# Antibody recognition of the nickel incorporation protein HypA/HybF

The target is the hydrogenase nickel incorporation protein HypA/HybF from Bacillales: MHEVSLIYEVLVHVEQASRQEGMDKVTTIKLTIGNQMMVMPEALQFAFDTLRKEPAAEAELKWEIVEGNDFYIDYIEGEEASD

The starting binder is an antibody Fv: VH: QVQLQQSDAELVKPGASVKISCKASGYIFIILPMHWVKQKPEQGLEWIGYIKPHRDEIKYNEKFKGKATLTADKSSSTAYMQLNSLTSEDSAVYFCKMGSSIYWGQGTTLTVSS VL: DIVMTQSQKFMSTSLGNRVSVTCKASQNVRKKLAWFQQKPGQSPKTLIYSASNRASGVPDRFTGSGSGTDFTLTINNVQSEDLAEYFCQQFRSSSLTFGGGTKLEIK

The predicted pose of the binder on its target:
């Protein structure tokens, strides 16, 4: 499924970035999604809920729909574990 | 998998201003905060500041407040640094750096010459 | 500010040797430390992130160790292409700070 493949790629990139940035926990993932990408938001959210794992197991997925066929990770937010 | 492309070297006169750009590109990448760093041969590396475009958040090293102005254009994944009131002390290589550890731009050499 | 100190400004070695570049932070940076290499006229290239993780494409003869305030970059089996300057950088603070650098040369 298109949405499952996109979310898998998102989670791979998020995991890599979290290690590089020293985040123990990702709290927010924001996507920008072109309206011509043929992405169904409900399917995207379902794929995310199904596939998410540490460090993004408890992350909130957000998105913004824009004109065109772009798809990218706008930003992530995260935190360190407490000492 | 992320590439940072900076604008070309600049040769300018004292008192002028310049604007250096840094464009991020790549296959499905994350837009991380953009840092700027100054390097002079005998003085090492100095952090100038960062911009977080999604939060409209900018932080400057106190030494560079008033000297540098950071902006970004989210739609083009491009960050900018403007340097004002240039003197010979501003002659250096300037790097953009996306995120905290990995990604460096190729550098932009600024020469301020009378 | 978190001061990063590389007490050795210059180091000399022979091909095939092991060298250790040290870096000390003025306060605890946990593992939020990177090492990068810079050759004359080139941009920095990160070798190690988060104290001990090699960046993509970096040979396994480069290893990083340490936590807190004391960090080491170890280069095993030094090659001619390793002649460069090596810097540590903390990212515990969003205000990044850098070591003064260690220049590696071959006798």
């Amino acid at each position: 499924m298109h949405e499952v493949s996109l979310i898998y790629e998102v989670l791979v990139h998020v995991e890599q970035a979290s290690r590089q940035e020293g985040m123990d926990k990702v709290t927010t993932i924001k996507l920008t999604i072109g309206n011509q990408m043929m992405v169904m938001p409900e399917a995207l959210q379902f794929a995310f809920d199904t596939l998410r794992k540490e460090p993004a197991a408890e992350a909130e997925l957000k998105w913004e729909i824009v004109e065109g066929n772009d798809f990218y990770i706008d930003y992530i937010e995260g935190e360190e574990a407490s000492d | 998998q992320v590439q940072l492309q900076q604008s070309d070297a600049e040769l300018v006169k004292p008192g002028a201003s310049v604007k250096i750009s840094c464009k991020a590109s790549g296959y499905i990448f994350i837009i991380l905060p953009m840092h700027w760093v100054k390097q002079k041969p005998e003085q090492g590396l100095e952090w100038i500041g960062y911009i977080k475009p999604h939060r409209d958040e900018i932080k400057y090293n106190e030494k560079f407040k008033g000297k540098a102005t950071l902006t970004a254009d989210k739609s083009s994944s491009t960050a900018y640094m403007q340097l004002n009131s240039l003197t010979s002390e501003d002659s250096a290589v300037y790097f953009c750096k996306m995120g905290s550890s990995i990604y460096w731009g190729q550098g932009t050499t600024l020469t301020v010459s009378s | 500010d978190i001061v990063m100190t590389q007490s050795q400004k210059f180091m000399s070695t022979s091909l095939g040797n092991r060298v250790s570049v040290t870096c000390k932070a003025s306060q605890n940076v946990r593992k939020k430390l990177a090492w990068f290499q810079q050759k004359p006229g080139q941009s920095p290239k990160t070798l190690i992130y988060s104290a001990s993780n090699r960046a993509s494409g970096v040979p396994d003869r480069f290893t990083g160790s340490g936590s807190g305030t004391d960090f080491t970059l170890t280069i095993n089996n030094v090659q001619s292409e390793d002649l460069a300057e090596y810097f540590c950088q903390q990212f515990r603070s969003s205000s990044l700070t850098f070591g003064g650098g260690t220049k590696l040369e071959i006798k």

The site joins a helical surface of the target (E9, H13, R19 to E21) to a strand bearing Y72, I73 and Y75. The antibody's CDR-H1 loop spans both, CDR-H3 meets target Q20 and E21, and basic side chains pair with target E77, E80 and D83.

All structures and binding effects described here are inferred by computation, not observed. Antibody residues are marked heavy or light and numbered sequentially along each chain; unmarked residues belong to the target. Each design is made from the reference, the best design so far, and compared with it.

## Heavy I28F and L32Q

With heavy I28F and L32Q, the antibody is less likely to bind, by the model. The phenylalanine adds V10, F71 and Y72 to the surface that isoleucine covers, but a backbone hydrogen bond to H13 disappears. The glutamine rests against E21, as leucine does. Neither substitution can be blamed alone.

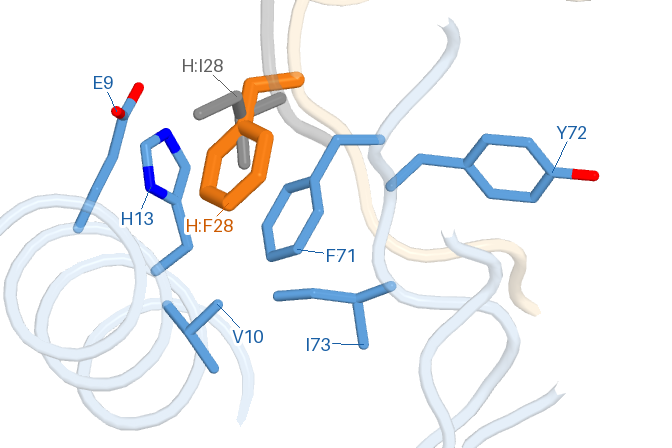
Heavy I28F beside target E9, V10, H13 and F71 to I73, with the old side chain gray, the new one orange and target residues blue. Dashes in these pictures mark polar contacts in a single prediction; a bond that most other predictions lack is treated as absent in the text.

## Heavy I31L and S101R

Heavy I31L and S101R make predicted binding far less likely. The antibody docks differently: heavy residue 31 trades its backbone pairing with I73 for I76 and G78, and its side chain moves from Y72 to Y75 and E77. The arginine retains the hydrogen bond to the Q20 backbone and also meets E21.

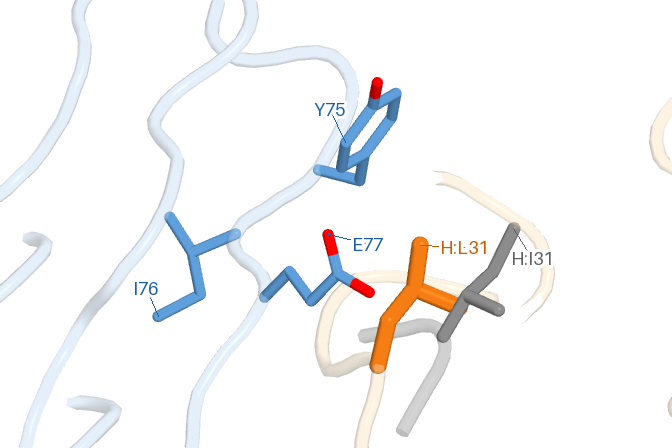
Heavy I31L near target Y75, I76 and E77, with the old binder laid onto the new pose.

## Heavy L32Q

On its own, heavy L32Q is far less likely to bind, by the model. Leucine lies against E21, whereas glutamine only grazes A17, Q20 and E21, and heavy I30 loses I76. In this version of the loop, leucine's nonpolar bulk may help to seat its neighbors.

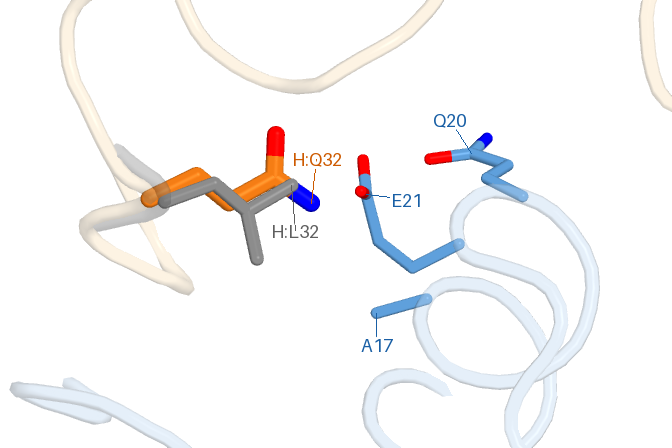
Heavy L32Q with target A17, Q20 and E21.

## Heavy S101T

Heavy S101T leaves the modelled likelihood of binding about the same. Serine and threonine both hydrogen-bond to the Q20 backbone, so the added methyl group seems tolerated without benefit. The reference keeps serine.

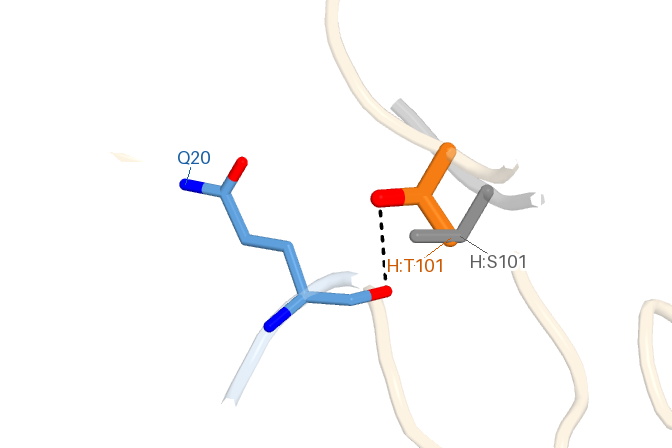
Heavy S101T beside target Q20.

## Heavy F29Y and L32E, light L96W

The model finds heavy F29Y and L32E with light L96W less likely to bind. The tyrosine and glutamate pair their backbones with I73 and D74, and heavy H54 gains hydrogen bonds to Y72 and D74. However, heavy residue 32 leaves E21, and CDR-H3 loses contacts with Q20 and E21, which may offset these gains. Neither side chain at light position 96 steadily engages the target.

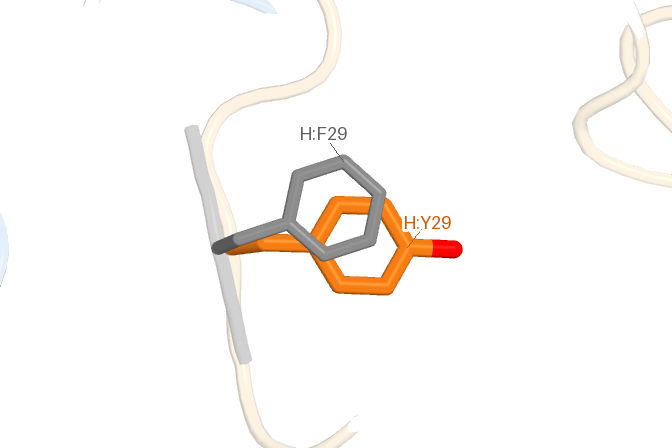
Heavy F29Y, with no target residue close enough to be drawn.

## Heavy L32V and G99F

Combining heavy L32V and G99F makes binding far less likely in the model, which cannot place the antibody reliably. Both original residues adjoin E21, the glycine only loosely. A phenyl ring may crowd that spot, though no dependable structure confirms it.

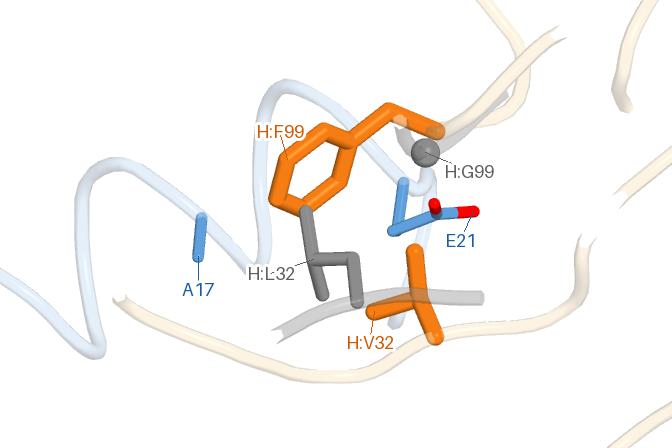
Heavy G99F and L32V near target A17 and E21.

## Heavy I30L

Heavy I30L is predicted to be far less likely to bind. Isoleucine nestles between helix and strand, against H13, V14, I73 and I76. Leucine merely brushes I73 and D74, and heavy I31 loses Y72. Since these side chains are isomers, the position of the branch probably matters more than hydrophobicity alone.

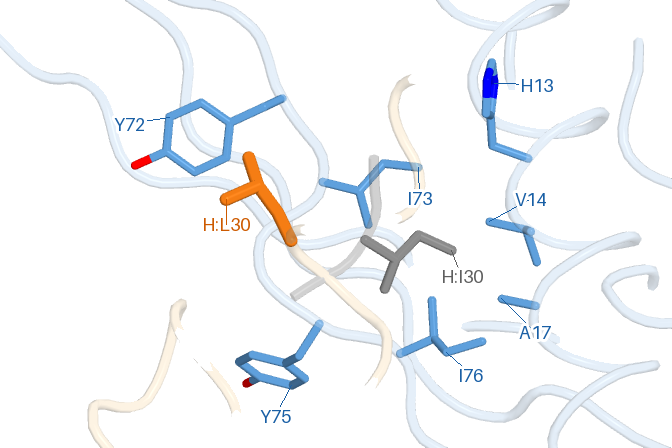
Heavy I30L among target H13, V14, A17, Y72, I73, Y75 and I76.

## Heavy H54K, R55K and I102L

Together, heavy H54K, R55K and I102L sharply lower the computed likelihood of binding. Heavy residue 54 shifts from Y75 to Y72 and D74, while heavy K55 preserves the E77 salt bridge and heavy L102 stays against Q20. These modest contact changes do not explain so large a loss.

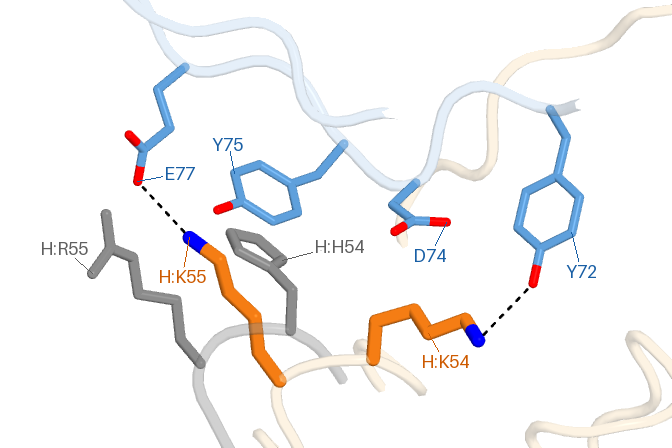
Heavy H54K and R55K with target Y72, D74, Y75 and E77.

## Heavy L32Y and R55W, light F91Y

The design carrying heavy L32Y and R55W with light F91Y is far less likely to bind, by the model. No trustworthy arrangement emerges. Tryptophan cannot reproduce arginine's salt bridge to E77, and both tyrosines enlarge residues that touch E21, so lost charge and crowding are each plausible causes.

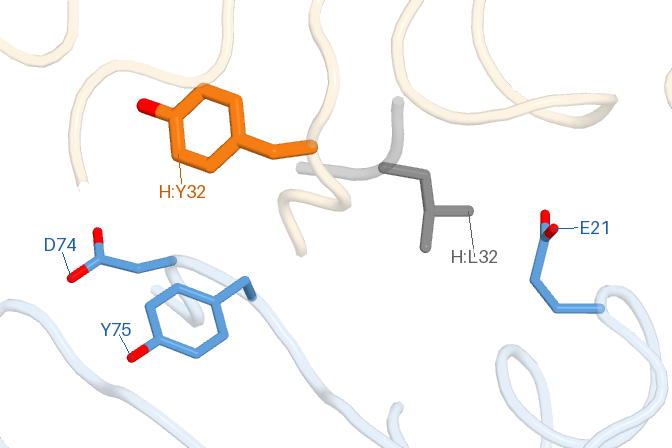
Heavy L32Y near target E21, D74 and Y75.

## Heavy I28F and F29R

With heavy I28F and F29R, the antibody is more likely to bind, by the model, and becomes the reference. Where isoleucine touches E9, H13 and I73, phenylalanine covers L6, E9, V10, H13 and F71 and pairs its backbone with F71. The arginine replaces a scarcely engaged ring, lying along Y72, forming a salt bridge with D70 and bonding to the I73 backbone. Light K32 no longer rests on G22.

CDR-H1 appears to recognize the strand's edge through its main chain. Heavy I28F also occurs in an earlier, disfavored design, so it does not guarantee a gain.

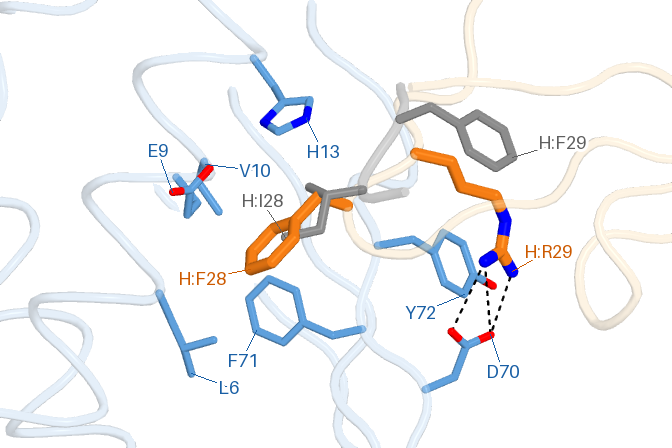
Heavy I28F and F29R with target L6, E9, V10, H13 and D70 to Y72.

## Heavy S101N, light R30W and Y49E

Predicted binding becomes less likely with heavy S101N and light R30W and Y49E. Tryptophan still contacts D83 but forfeits arginine's salt bridges to E80 and D83, although light R92 gains one to D83. The asparagine loses the hydrogen bond to Q20, and the glutamate only skims Q20, where tyrosine covers both it and R19.

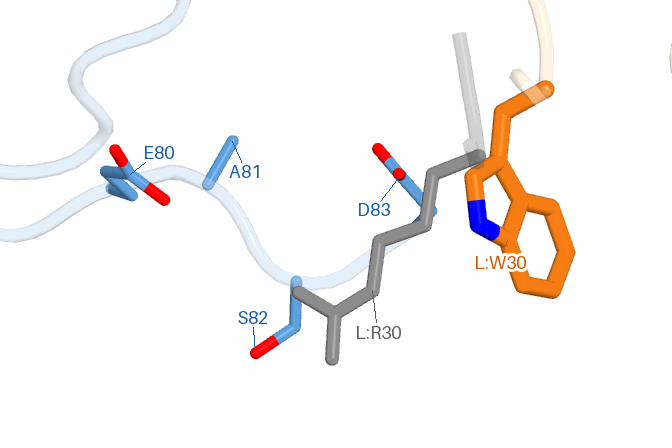
Light R30W beside target E80 to D83.

## Light R30K

Light R30K is about as likely to bind as the reference, by the model, and is not carried forward. Lysine keeps the E80 salt bridge but drops the links to A81 and D83, suggesting that those contribute little.

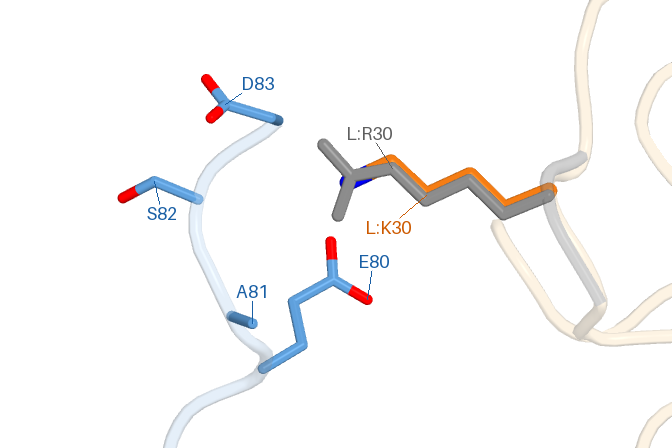
Light R30K beside target E80 to D83.

## Heavy I31A and L32Q, light Y49W

Heavy I31A and L32Q with light Y49W raise the modelled likelihood of binding, and all three enter the reference. Alanine preserves isoleucine's contacts with Y72 and D74 and its backbone pairing with I73. Heavy residue 32 leaves E21 and I76 to lie against Y75 and hydrogen-bond with D74, extending the backbone pairing. Tryptophan covers R19 and Q20, as tyrosine does.

Framework residue heavy K74 now reaches T32 and E64, despite the like charge of target K30 nearby. CDR-H3 releases Q20, and light K32 loses its packing against E80. Heavy L32Q is harmful alone in the starting antibody, so its acceptance here probably depends on the altered surroundings.

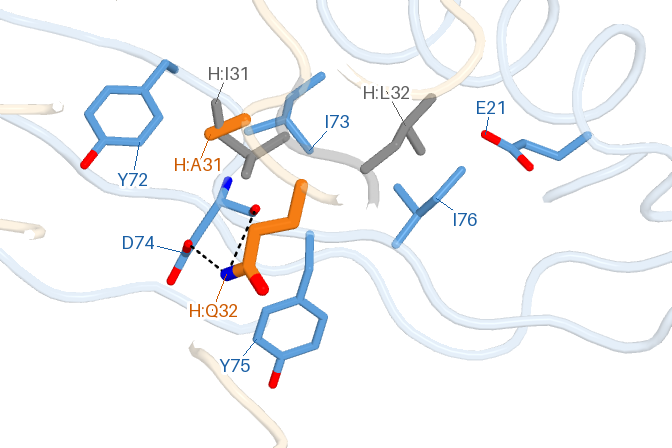
Heavy I31A and L32Q with target E21 and Y72 to I76.

## Light S95P

The model rates light S95P more likely to bind, making it the reference. Neither serine nor proline has lasting contact with the target. Elsewhere, heavy K74 gains a hydrogen bond to Y72 and moves clear of target K30, while light W49 loses R19. Proline may stiffen CDR-L3, but local contacts offer no explanation.

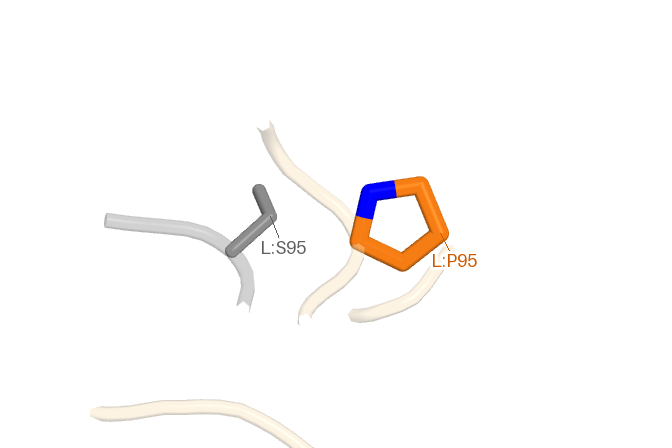
Light S95P, with no target residue close enough to be drawn.

## Heavy G26A, F28Q and A31Y

Heavy G26A, F28Q and A31Y leave the antibody far less likely to bind, by the model, and its placement uncertain. Glutamine removes the ring lying against L6, V10 and F71. The other substitutions add bulk beside D70 to D74, possibly obstructing backbone pairing.

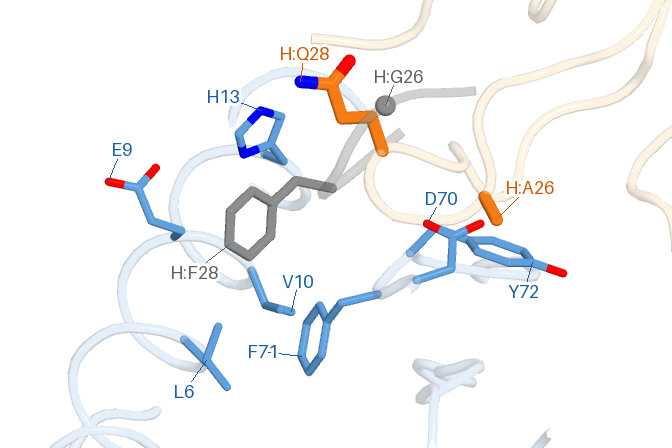
Heavy F28Q and G26A, laid onto the earlier design's pose, near target L6, E9, V10, H13 and D70 to Y72.

## Heavy Y27V, R29T and R55N

Computed binding is far less likely with heavy Y27V, R29T and R55N, and no reliable complex is predicted. In the reference, the tyrosine lies against D70 and F71 and hydrogen-bonds to the N69 backbone, while the arginines pair with D70 and E77. Removing their positive charges plausibly suits this acidic surface poorly.

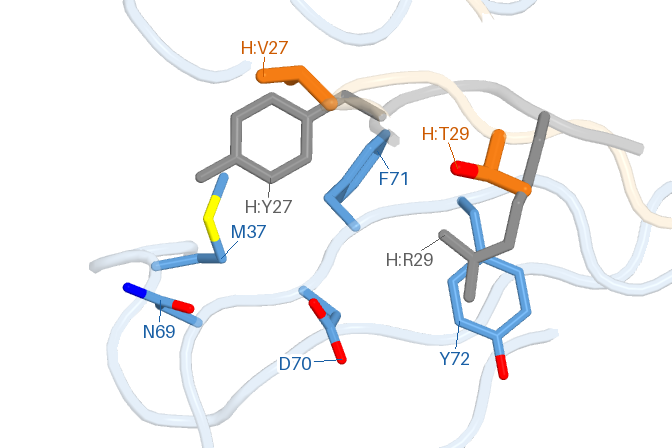
Heavy R29T and Y27V near target M37 and N69 to Y72.

## The resulting antibody

The best design overall is: VH: QVQLQQSDAELVKPGASVKISCKASGYFRIAQPMHWVKQKPEQGLEWIGYIKPHRDEIKYNEKFKGKATLTADKSSSTAYMQLNSLTSEDSAVYFCKMGSSIYWGQGTTLTVSS VL: DIVMTQSQKFMSTSLGNRVSVTCKASQNVRKKLAWFQQKPGQSPKTLIWSASNRASGVPDRFTGSGSGTDFTLTINNVQSEDLAEYFCQQFRSSPLTFGGGTKLEIK

It carries heavy I28F, F29R, I31A and L32Q with light Y49W and S95P. By the model, it is far more likely to bind than the starting antibody, and its interface is confidently predicted.

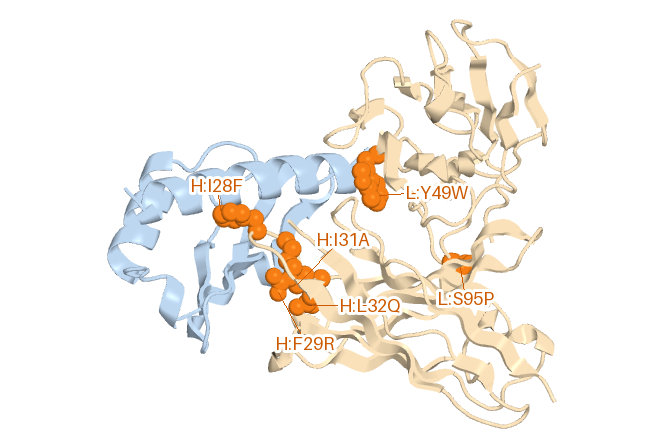
The whole final complex, target pale blue and binder pale orange, with side chains that differ from the start as orange spheres.

## What the target asks of a binder

The predictions favor a CDR-H1 whose backbone pairs with target F71, I73 and D74. The preferred loop has an aromatic ring at heavy 28 between helix and strand, arginine at heavy 29 facing D70, and isoleucine at heavy 30. Small heavy A31 and polar heavy Q32 are supported only in combination with the other retained substitutions.

Around this loop, the favored design sets positive charges against acids: heavy R55 at E77, heavy K74 at E64 and D74, and light K32 with arginine or lysine at light 30 at E80. An aromatic residue at light 49 covers Q20, and proline at light 95 seems to help indirectly.

The predictions disfavor leucine at heavy 30 and a lone glutamine substitution at heavy 32 in the starting loop. They also argue against combinations that remove these positive charges, strip the rings from heavy 27 or 28, or add bulk beside target E21.